The starting design is a nanobody modelled against a helical patch on an Acidobacteriota protein containing an antitoxin Xre/MbcA/ParS-like toxin-binding domain.

Target: MTSPAAVARLVPVIAHAVAVFGDEQKATHWLSTPLPLLDNRAPAELLVTDDGIELVERTLTRIEHNIPS

Starting design: QVQLVESGGGLVQAGGSLRLSCAASGRTSITVATGWFRQAPGKEREFVAVVLSVLGITDYAHSVKGRFTISRDNAKNTVYLQMNSLKPEDTAVYYCAVITANARPGEYDYWGQGTQVTVSS

Structure prediction before any mutation:
């Protein structure tokens, strides 16, 4: 499981996911769903490292702003 | 707005157990985290435990790790604190608090009124 420091860092990314998807169930679903752009990993799997947290945040920002690359 | 009501406090002998409940009510709000805090007489309020509403990740103060367990029942919108192996040093008023999606970063934006836990030797 995550370390105590990582739990504190997770609050902002969880809040961001809930804000993007509008409810806890949709945010949970997205975080638990493997995504091709993450090499078929679910975003929740990435939340164990600082780099993974940052990647999930960038992915949420992309979704929020509807920005194709 | 969110209203938080703690229950389950009381008097217990050292080595005993109690289970605190934090029930949230009011208008539907998106909760990010629920925490337990405590304040003993003459001391500052201190963190005890936290659980995230998504993924269920938890964290604990060092002084309670291994003895206390926080859990969340999403169906009842209730968070529990199971307190085992209680010590006189655990005597305090216990507060639950939440961080909602609208909170400032790192701030608990709603707090309960507290429930007294007294552990006798």
């Amino acid at each position: 499981m995550t370390s105590p420091a990582a739990v504190a860092r997770l609050v902002p990314v969880i809040a961001h996911a809930v804000a993007v998807f509008g409810d806890e169930q949709k945010a949970t679903h997205w975080l638990s769903t493997p995504l091709p752009l993450l090499d078929n990993r679910a975003p929740a799997e990435l939340l164990v490292t600082d780099d993974g947290i940052e990647l999930v945040e960038r992915t949420l920002t992309r979704i929020e702003h509807n920005i194709p690359s | 707005q969110v209203q938080l009501v703690e229950s389950g406090g009381g008097l217990v002998q050292a080595g005993g157990s109690l289970r605190l409940s934090c029930a949230a009510s009011g208008r539907t709000s998106i909760t990010v985290a629920t925490g337990w805090f405590r304040q003993a007489p003459g001391k500052e309020r201190e963190f005890v435990a936290v659980v995230l509403s998504v993924l269920g990740i938890t964290d604990y103060a060092h002084s309670v790790k291994g003895r206390f367990t926080i859990s969340r029942d999403n169906a009842k919108n209730t968070v529990y604190l199971q307190m085992n192996s209680l010590k006189p040093e655990d005597t305090a008023v216990y507060y639950c608090a939440v961080i909602t999606a609208n909170a400032r970063p790192g701030e608990y934006d709603y707090w309960g009124q507290g429930t007294q836990v007294t552990v006798s030797s």

Numbering runs sequentially along each chain, not by an antibody scheme. All structures and outcomes here are computed predictions, untested by experiment.

The binder's CDR1 residues Ile30 and Val32 rest on target Ile14, Ala15 and Val18. Its CDR2 covers target Val7, Leu10, Ile14, Thr28, Leu31 and Ala44. CDR3's Ile99 meets target Val11, and framework Arg72 forms a salt bridge with target Glu24. Each variant makes substitutions in the best binder so far, the incumbent.

## Variant 1

Problem: Does isoleucine in place of Asp59 compromise predicted binding?

Solution: Yes, it does. Asp59 lies against target Val7, so a hydrophobic replacement looks reasonable, yet the variant finds no reliable pose. The contacts do not explain why.

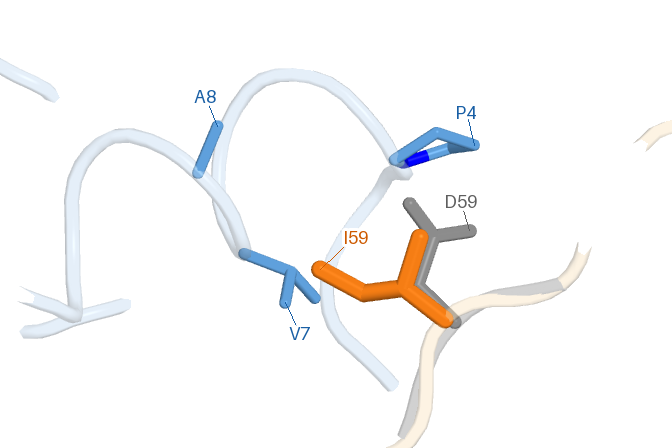
Isoleucine 59 overlaid on the incumbent's pose near target Pro4 and Val7, with the old side chain gray, the new orange and the target blue. The close-ups each come from a single predicted structure, whose polar contacts are dashed; a bond that most other predictions lack is treated as absent in the text.

## Variant 2

Problem: Does predicted binding survive threonine in place of Ile30 intact?

Solution: Yes, and it improves greatly, making this the incumbent. Threonine keeps the contact with target Val18. The binder's Ser29 gains a backbone hydrogen bond to target Glu24, and its Ala101 reaches Val18, though CDR2 sheds some packing. The smaller side chain may let CDR1 settle differently.

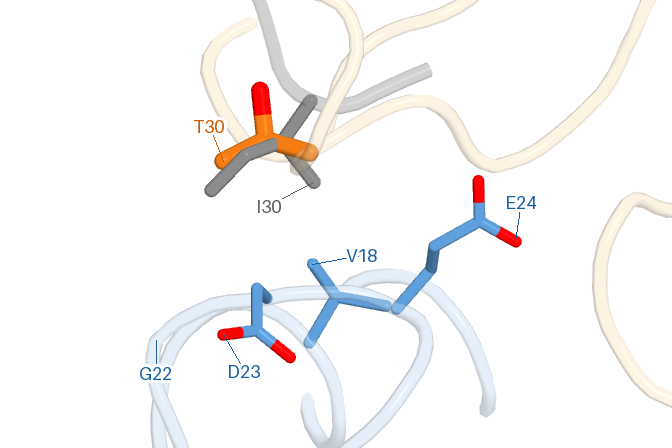
Threonine 30 near target Val18 and Glu24.

## Variant 3

Problem: With asparagine in place of Thr28, tryptophan of Val32, phenylalanine of Val54 and glutamine of Ile57, is the variant a stronger predicted binder?

Solution: No, far weaker, with no dependable pose. Both valines nestle against target Ile14, where aromatic rings may not fit, but no substitution is tested alone.

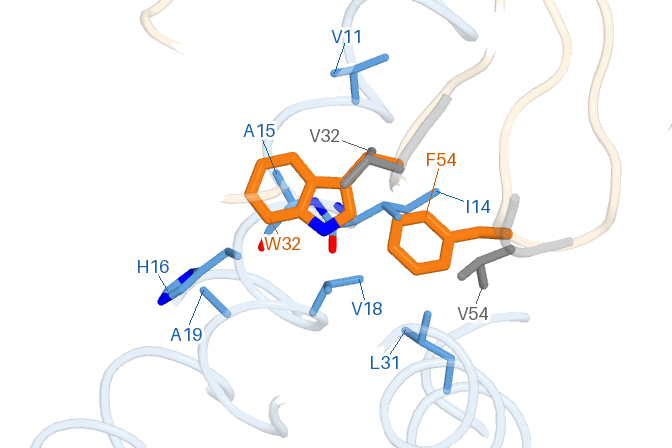
Tryptophan 32 and phenylalanine 54 overlaid on the incumbent's pose near target Ile14 and Val18.

## Variant 4

Problem: Predicted gain, loss or no change from lysine in place of Leu52?

Solution: A large loss, and placement becomes uncertain. Leu52 sits among target Val7, Leu10 and Ile14, nonpolar neighbours that probably cannot accommodate a charge.

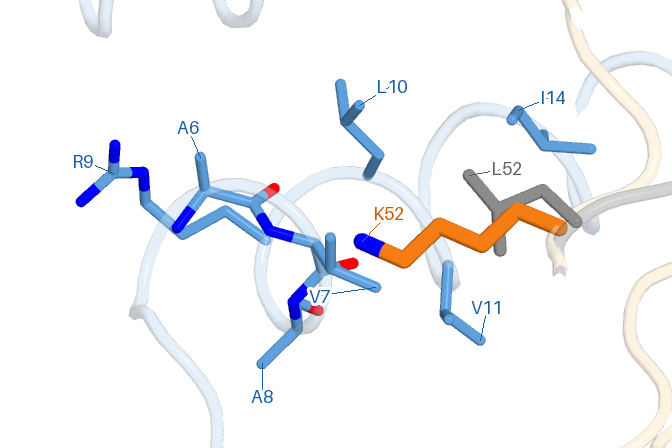
Lysine 52 overlaid on the incumbent's pose near target Val7, Leu10 and Ile14.

## Variant 5

Problem: Does tryptophan in place of Leu52 compromise predicted binding?

Solution: Yes, severely, and no convincing pose emerges. Tryptophan is hydrophobic but much bulkier, suggesting that this site also limits size.

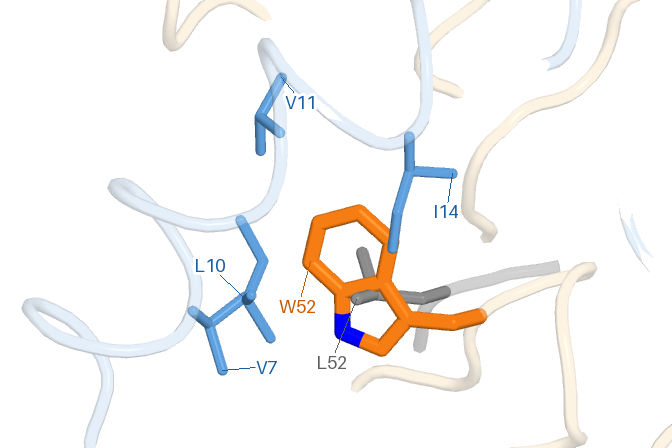
Tryptophan 52 near target Val7, Leu10 and Ile14.

## Variant 6

Problem: Does predicted binding survive alanine in place of Ser53, leucine of Val54, aspartate of Leu55 and glycine of Ile99?

Solution: No, it weakens sharply, and the pose is unresolved. Aspartate puts a charge where leucine meets target Ala44, and glycine removes the side chain touching target Val11. Either could contribute.

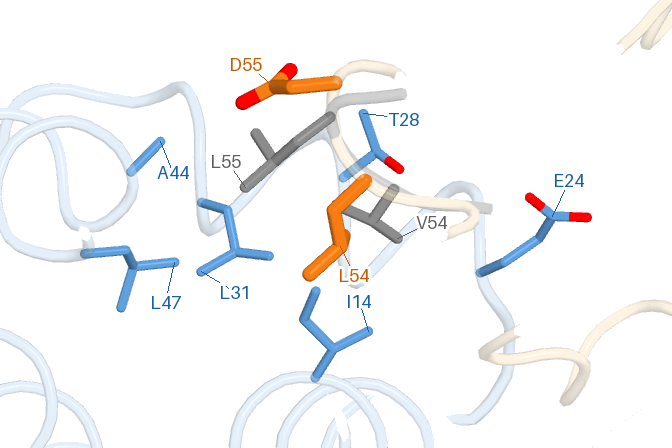
Leucine 54 and aspartate 55 overlaid on the incumbent's pose near target Ile14, Leu31 and Ala44.

## Variant 7

Problem: With glycine in place of Ser29 and Ser53, serine of Thr31 and aspartate of Val54, is the variant a stronger predicted binder?

Solution: No, much weaker. Position 54 gives up target Ile14 and Leu31 and brings a negative charge near target Glu24. Repulsion is a plausible cause, though the glycines may also loosen the loops.

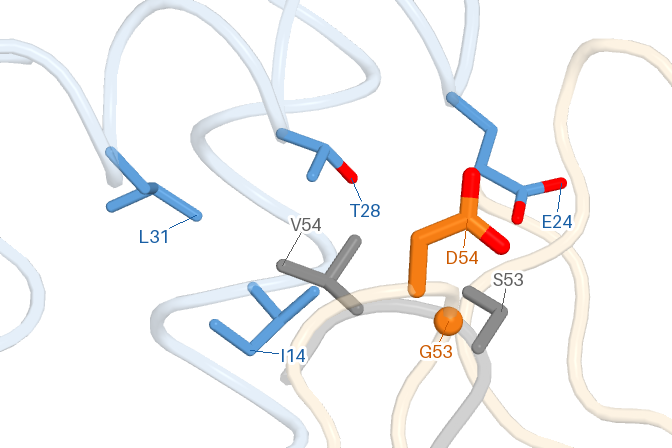
Aspartate 54 and glycine 53 near target Ile14 and Glu24.

## Variant 8

Problem: Predicted gain, loss or no change from tyrosine in place of Ser53, aspartate of Thr58, glutamine of Asp59 and phenylalanine of Ala101?

Solution: A loss. Tyrosine leans on target Glu24, which also gains a salt bridge from binder Lys76. But CDR1 loses its backbone hydrogen bond and its packing on target Ile14 and Val18, which may outweigh those additions.

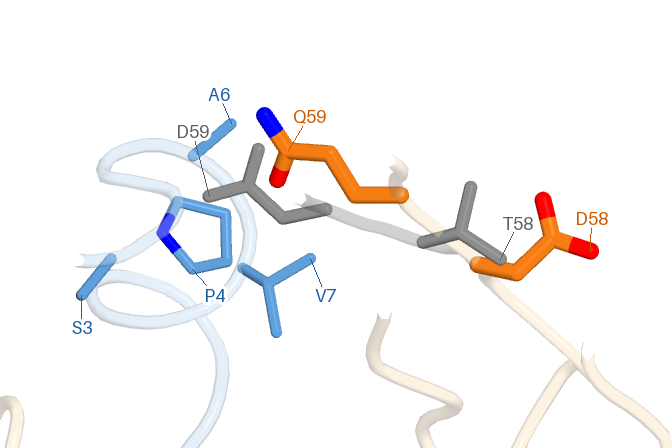
Glutamine 59 and aspartate 58 near target Pro4 and Val7.

## Variant 9

Problem: Does putting leucine in place of Thr30, isoleucine of Leu52, alanine of Val54 and serine of Ile57 compromise predicted binding?

Solution: No, it improves, and all four carry forward. Positions 30 and 52 keep their partners. Alanine retains only target Thr28, while binder Leu55 gains target Ile14 and Leu47. Shrinking position 54 may make room for its neighbour, though the credit cannot be divided.

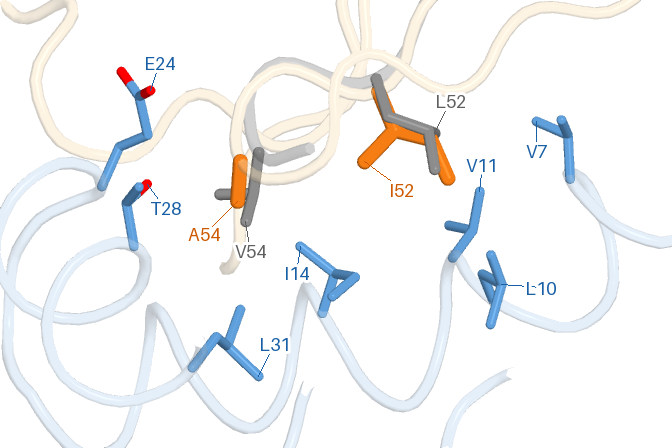
Isoleucine 52 and alanine 54 near target Leu10, Ile14 and Thr28.

## Variant 10

Problem: Does predicted binding survive asparagine in place of Thr31, arginine of Ser53, tryptophan of Leu55 and isoleucine of Thr58?

Solution: No, it weakens greatly. Tryptophan trades target Leu10 for Leu31 and Ala44, while binder Arg72 loses its salt bridge to target Glu24. Broader packing need not mean a better fit.

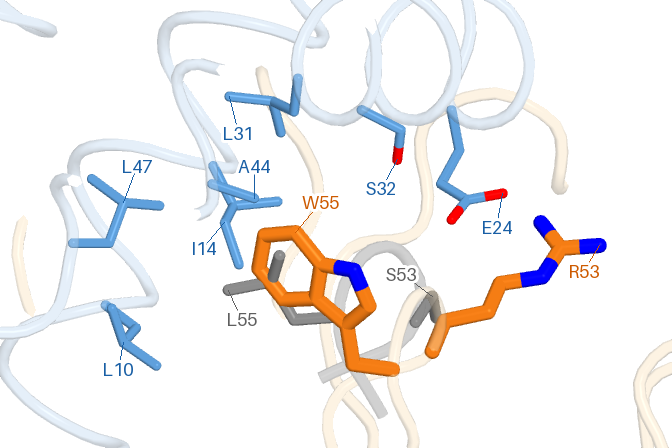
Tryptophan 55 and arginine 53 near target Glu24, Leu31 and Leu47.

## Variant 11

Problem: With only arginine in place of Ser53, is the variant a stronger predicted binder?

Solution: No, weaker. Serine already touches target Glu24. Arginine forms a salt bridge there, but the one from binder Arg72 disappears, suggesting that the arginines compete.

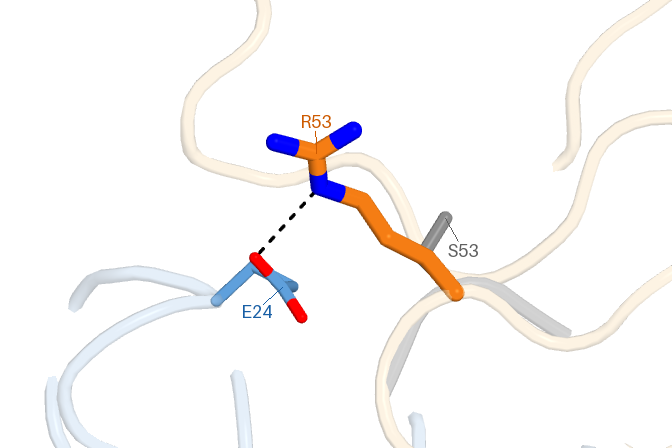
Arginine 53 beside target Glu24.

## Variant 12

Problem: Predicted gain, loss or no change from arginine in place of Ser29, isoleucine of Val50, histidine of Ser53 and glutamine of Ala54?

Solution: A gain, giving a new incumbent. Glutamine exchanges target Thr28 for Ile14 and Glu24, and its neutral, polar-tipped chain may suit that mixed surface. The other three positions lose or loosen contacts, including the backbone hydrogen bond from 29. No single cause is isolated.

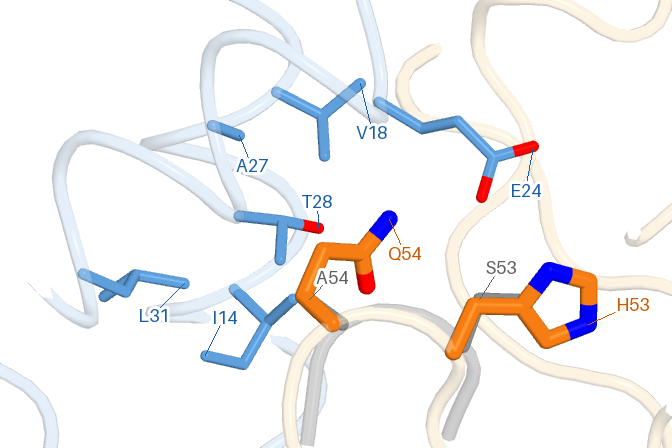
Glutamine 54 and histidine 53 near target Ile14 and Glu24.

## Variant 13

Problem: Does putting lysine in place of Arg29, valine of Leu30, glutamine of Val32 and asparagine of Thr58 compromise predicted binding?

Solution: Yes, heavily, leaving no trustworthy pose. Leu30 and Val32 cover target Val18 and Val11, so shortening one and making the other polar may undermine CDR1's hold.

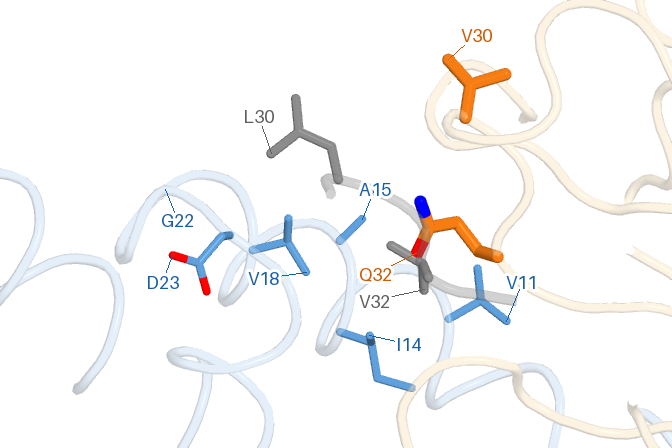
Glutamine 32 and valine 30 near target Val11 and Val18.

## Variant 14

Problem: Does predicted binding survive leucine in place of Ile52, valine of Gln54, phenylalanine of Leu55 and glycine of Ile99?

Solution: No, it falls steeply. Phenylalanine keeps target Leu31 and Ala44 but misses Ile14 and Leu47, and binder Leu30 leaves target Val18. Leu52 and Val54 served in earlier incumbents, so suspicion falls more on the ring and the glycine.

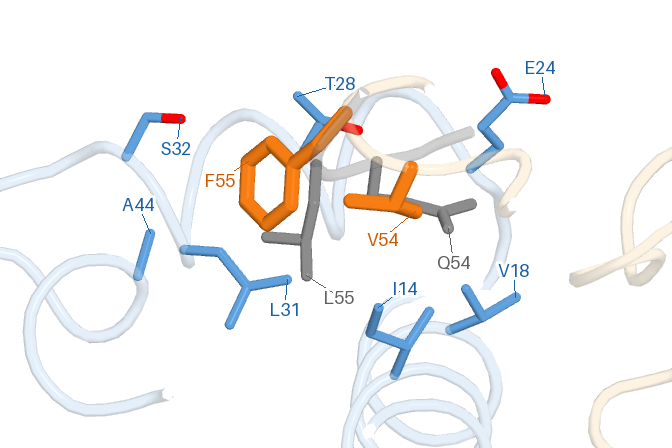
Phenylalanine 55 and valine 54 near target Ile14, Leu31 and Ala44.

## Variant 15

Problem: With lysine in place of Thr28, phenylalanine of Leu30, glycine of Leu55 and leucine of Asp59, is the variant a stronger predicted binder?

Solution: No, far weaker, with no settled pose. Glycine removes the side chain spanning target Ile14, Leu31, Ala44 and Leu47, a likely but unisolated cost.

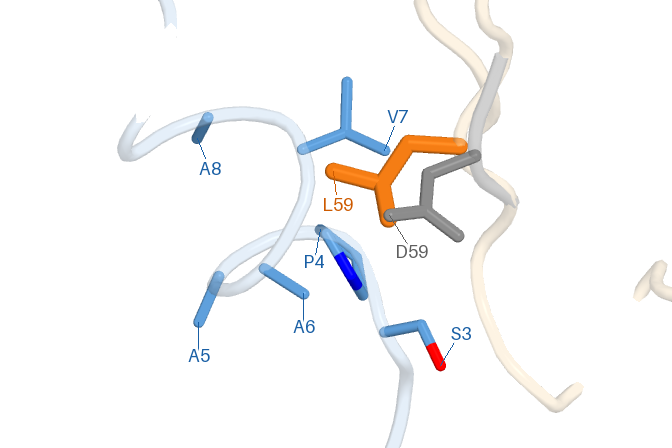
Leucine 59 overlaid on the incumbent's pose near target Pro4 and Val7.

## Variant 16

Problem: Predicted gain, loss or no change from serine in place of Arg29, valine of Ile50, leucine of Ser57 and proline of Ala101?

Solution: A loss. Serine restores the backbone hydrogen bond to target Glu24, leucine reaches target Met1, and proline meets target Ala15, Val18 and Ala19. These added contacts leave the decline unexplained.

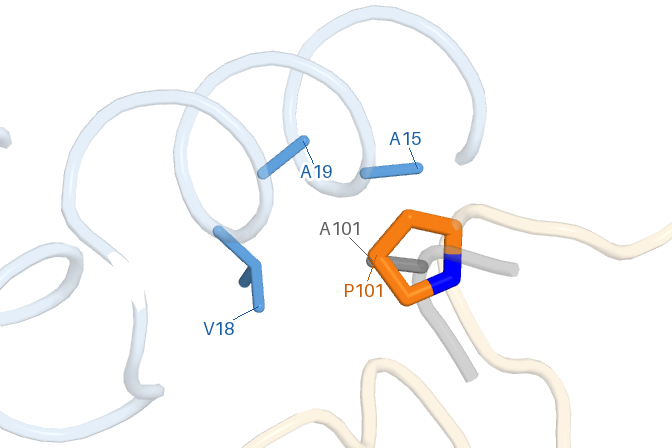
Proline 101 near target Ala15, Val18 and Ala19.

## Variant 17

Problem: Does putting lysine in place of Arg29 and Asp59, asparagine of Val32 and phenylalanine of Leu55 compromise predicted binding?

Solution: Yes, greatly, and the pose is uncertain. Asparagine brings polarity to the contact with target Val11, while phenylalanine may fit poorly between target Ile14 and Leu47. Their effects cannot be separated.

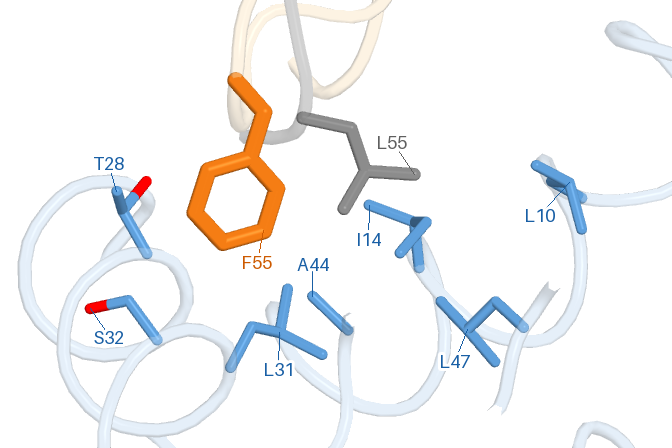
Phenylalanine 55 overlaid on the incumbent's pose near target Ile14, Leu31 and Leu47.

## What the target wants

Variant 12 is the best overall, with a confidently modelled interface and predicted binding far above the start.

Final design: QVQLVESGGGLVQAGGSLRLSCAASGRTRLTVATGWFRQAPGKEREFVAIVIHQLGSTDYAHSVKGRFTISRDNAKNTVYLQMNSLKPEDTAVYYCAVITANARPGEYDYWGQGTQVTVSS

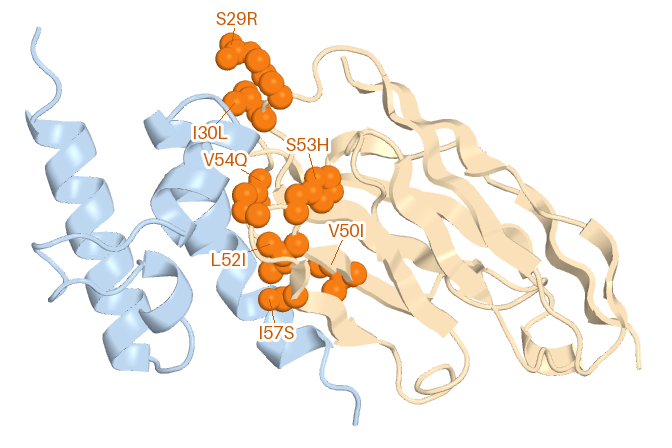
The final complex, with the target pale blue, the binder pale orange and side chains that differ from the start as orange spheres.

The predictions favor moderate aliphatic side chains on the target's hydrophobic helices: binder Leu30 on Val18, Val32 on Val11, and Leu55 across Ile14, Leu31, Ala44 and Leu47. Threonine also serves at 30, and leucine or isoleucine suits 52. Near target Glu24, they favor neutral Gln54 and the salt bridge from binder Arg72.

They disfavor lysine or tryptophan at binder position 52, arginine at 53 and isoleucine at 59, each tested alone. Combined substitutions argue more tentatively against aspartate at 54, glycine at 99, polar or bulky residues at 32, and replacing Leu55.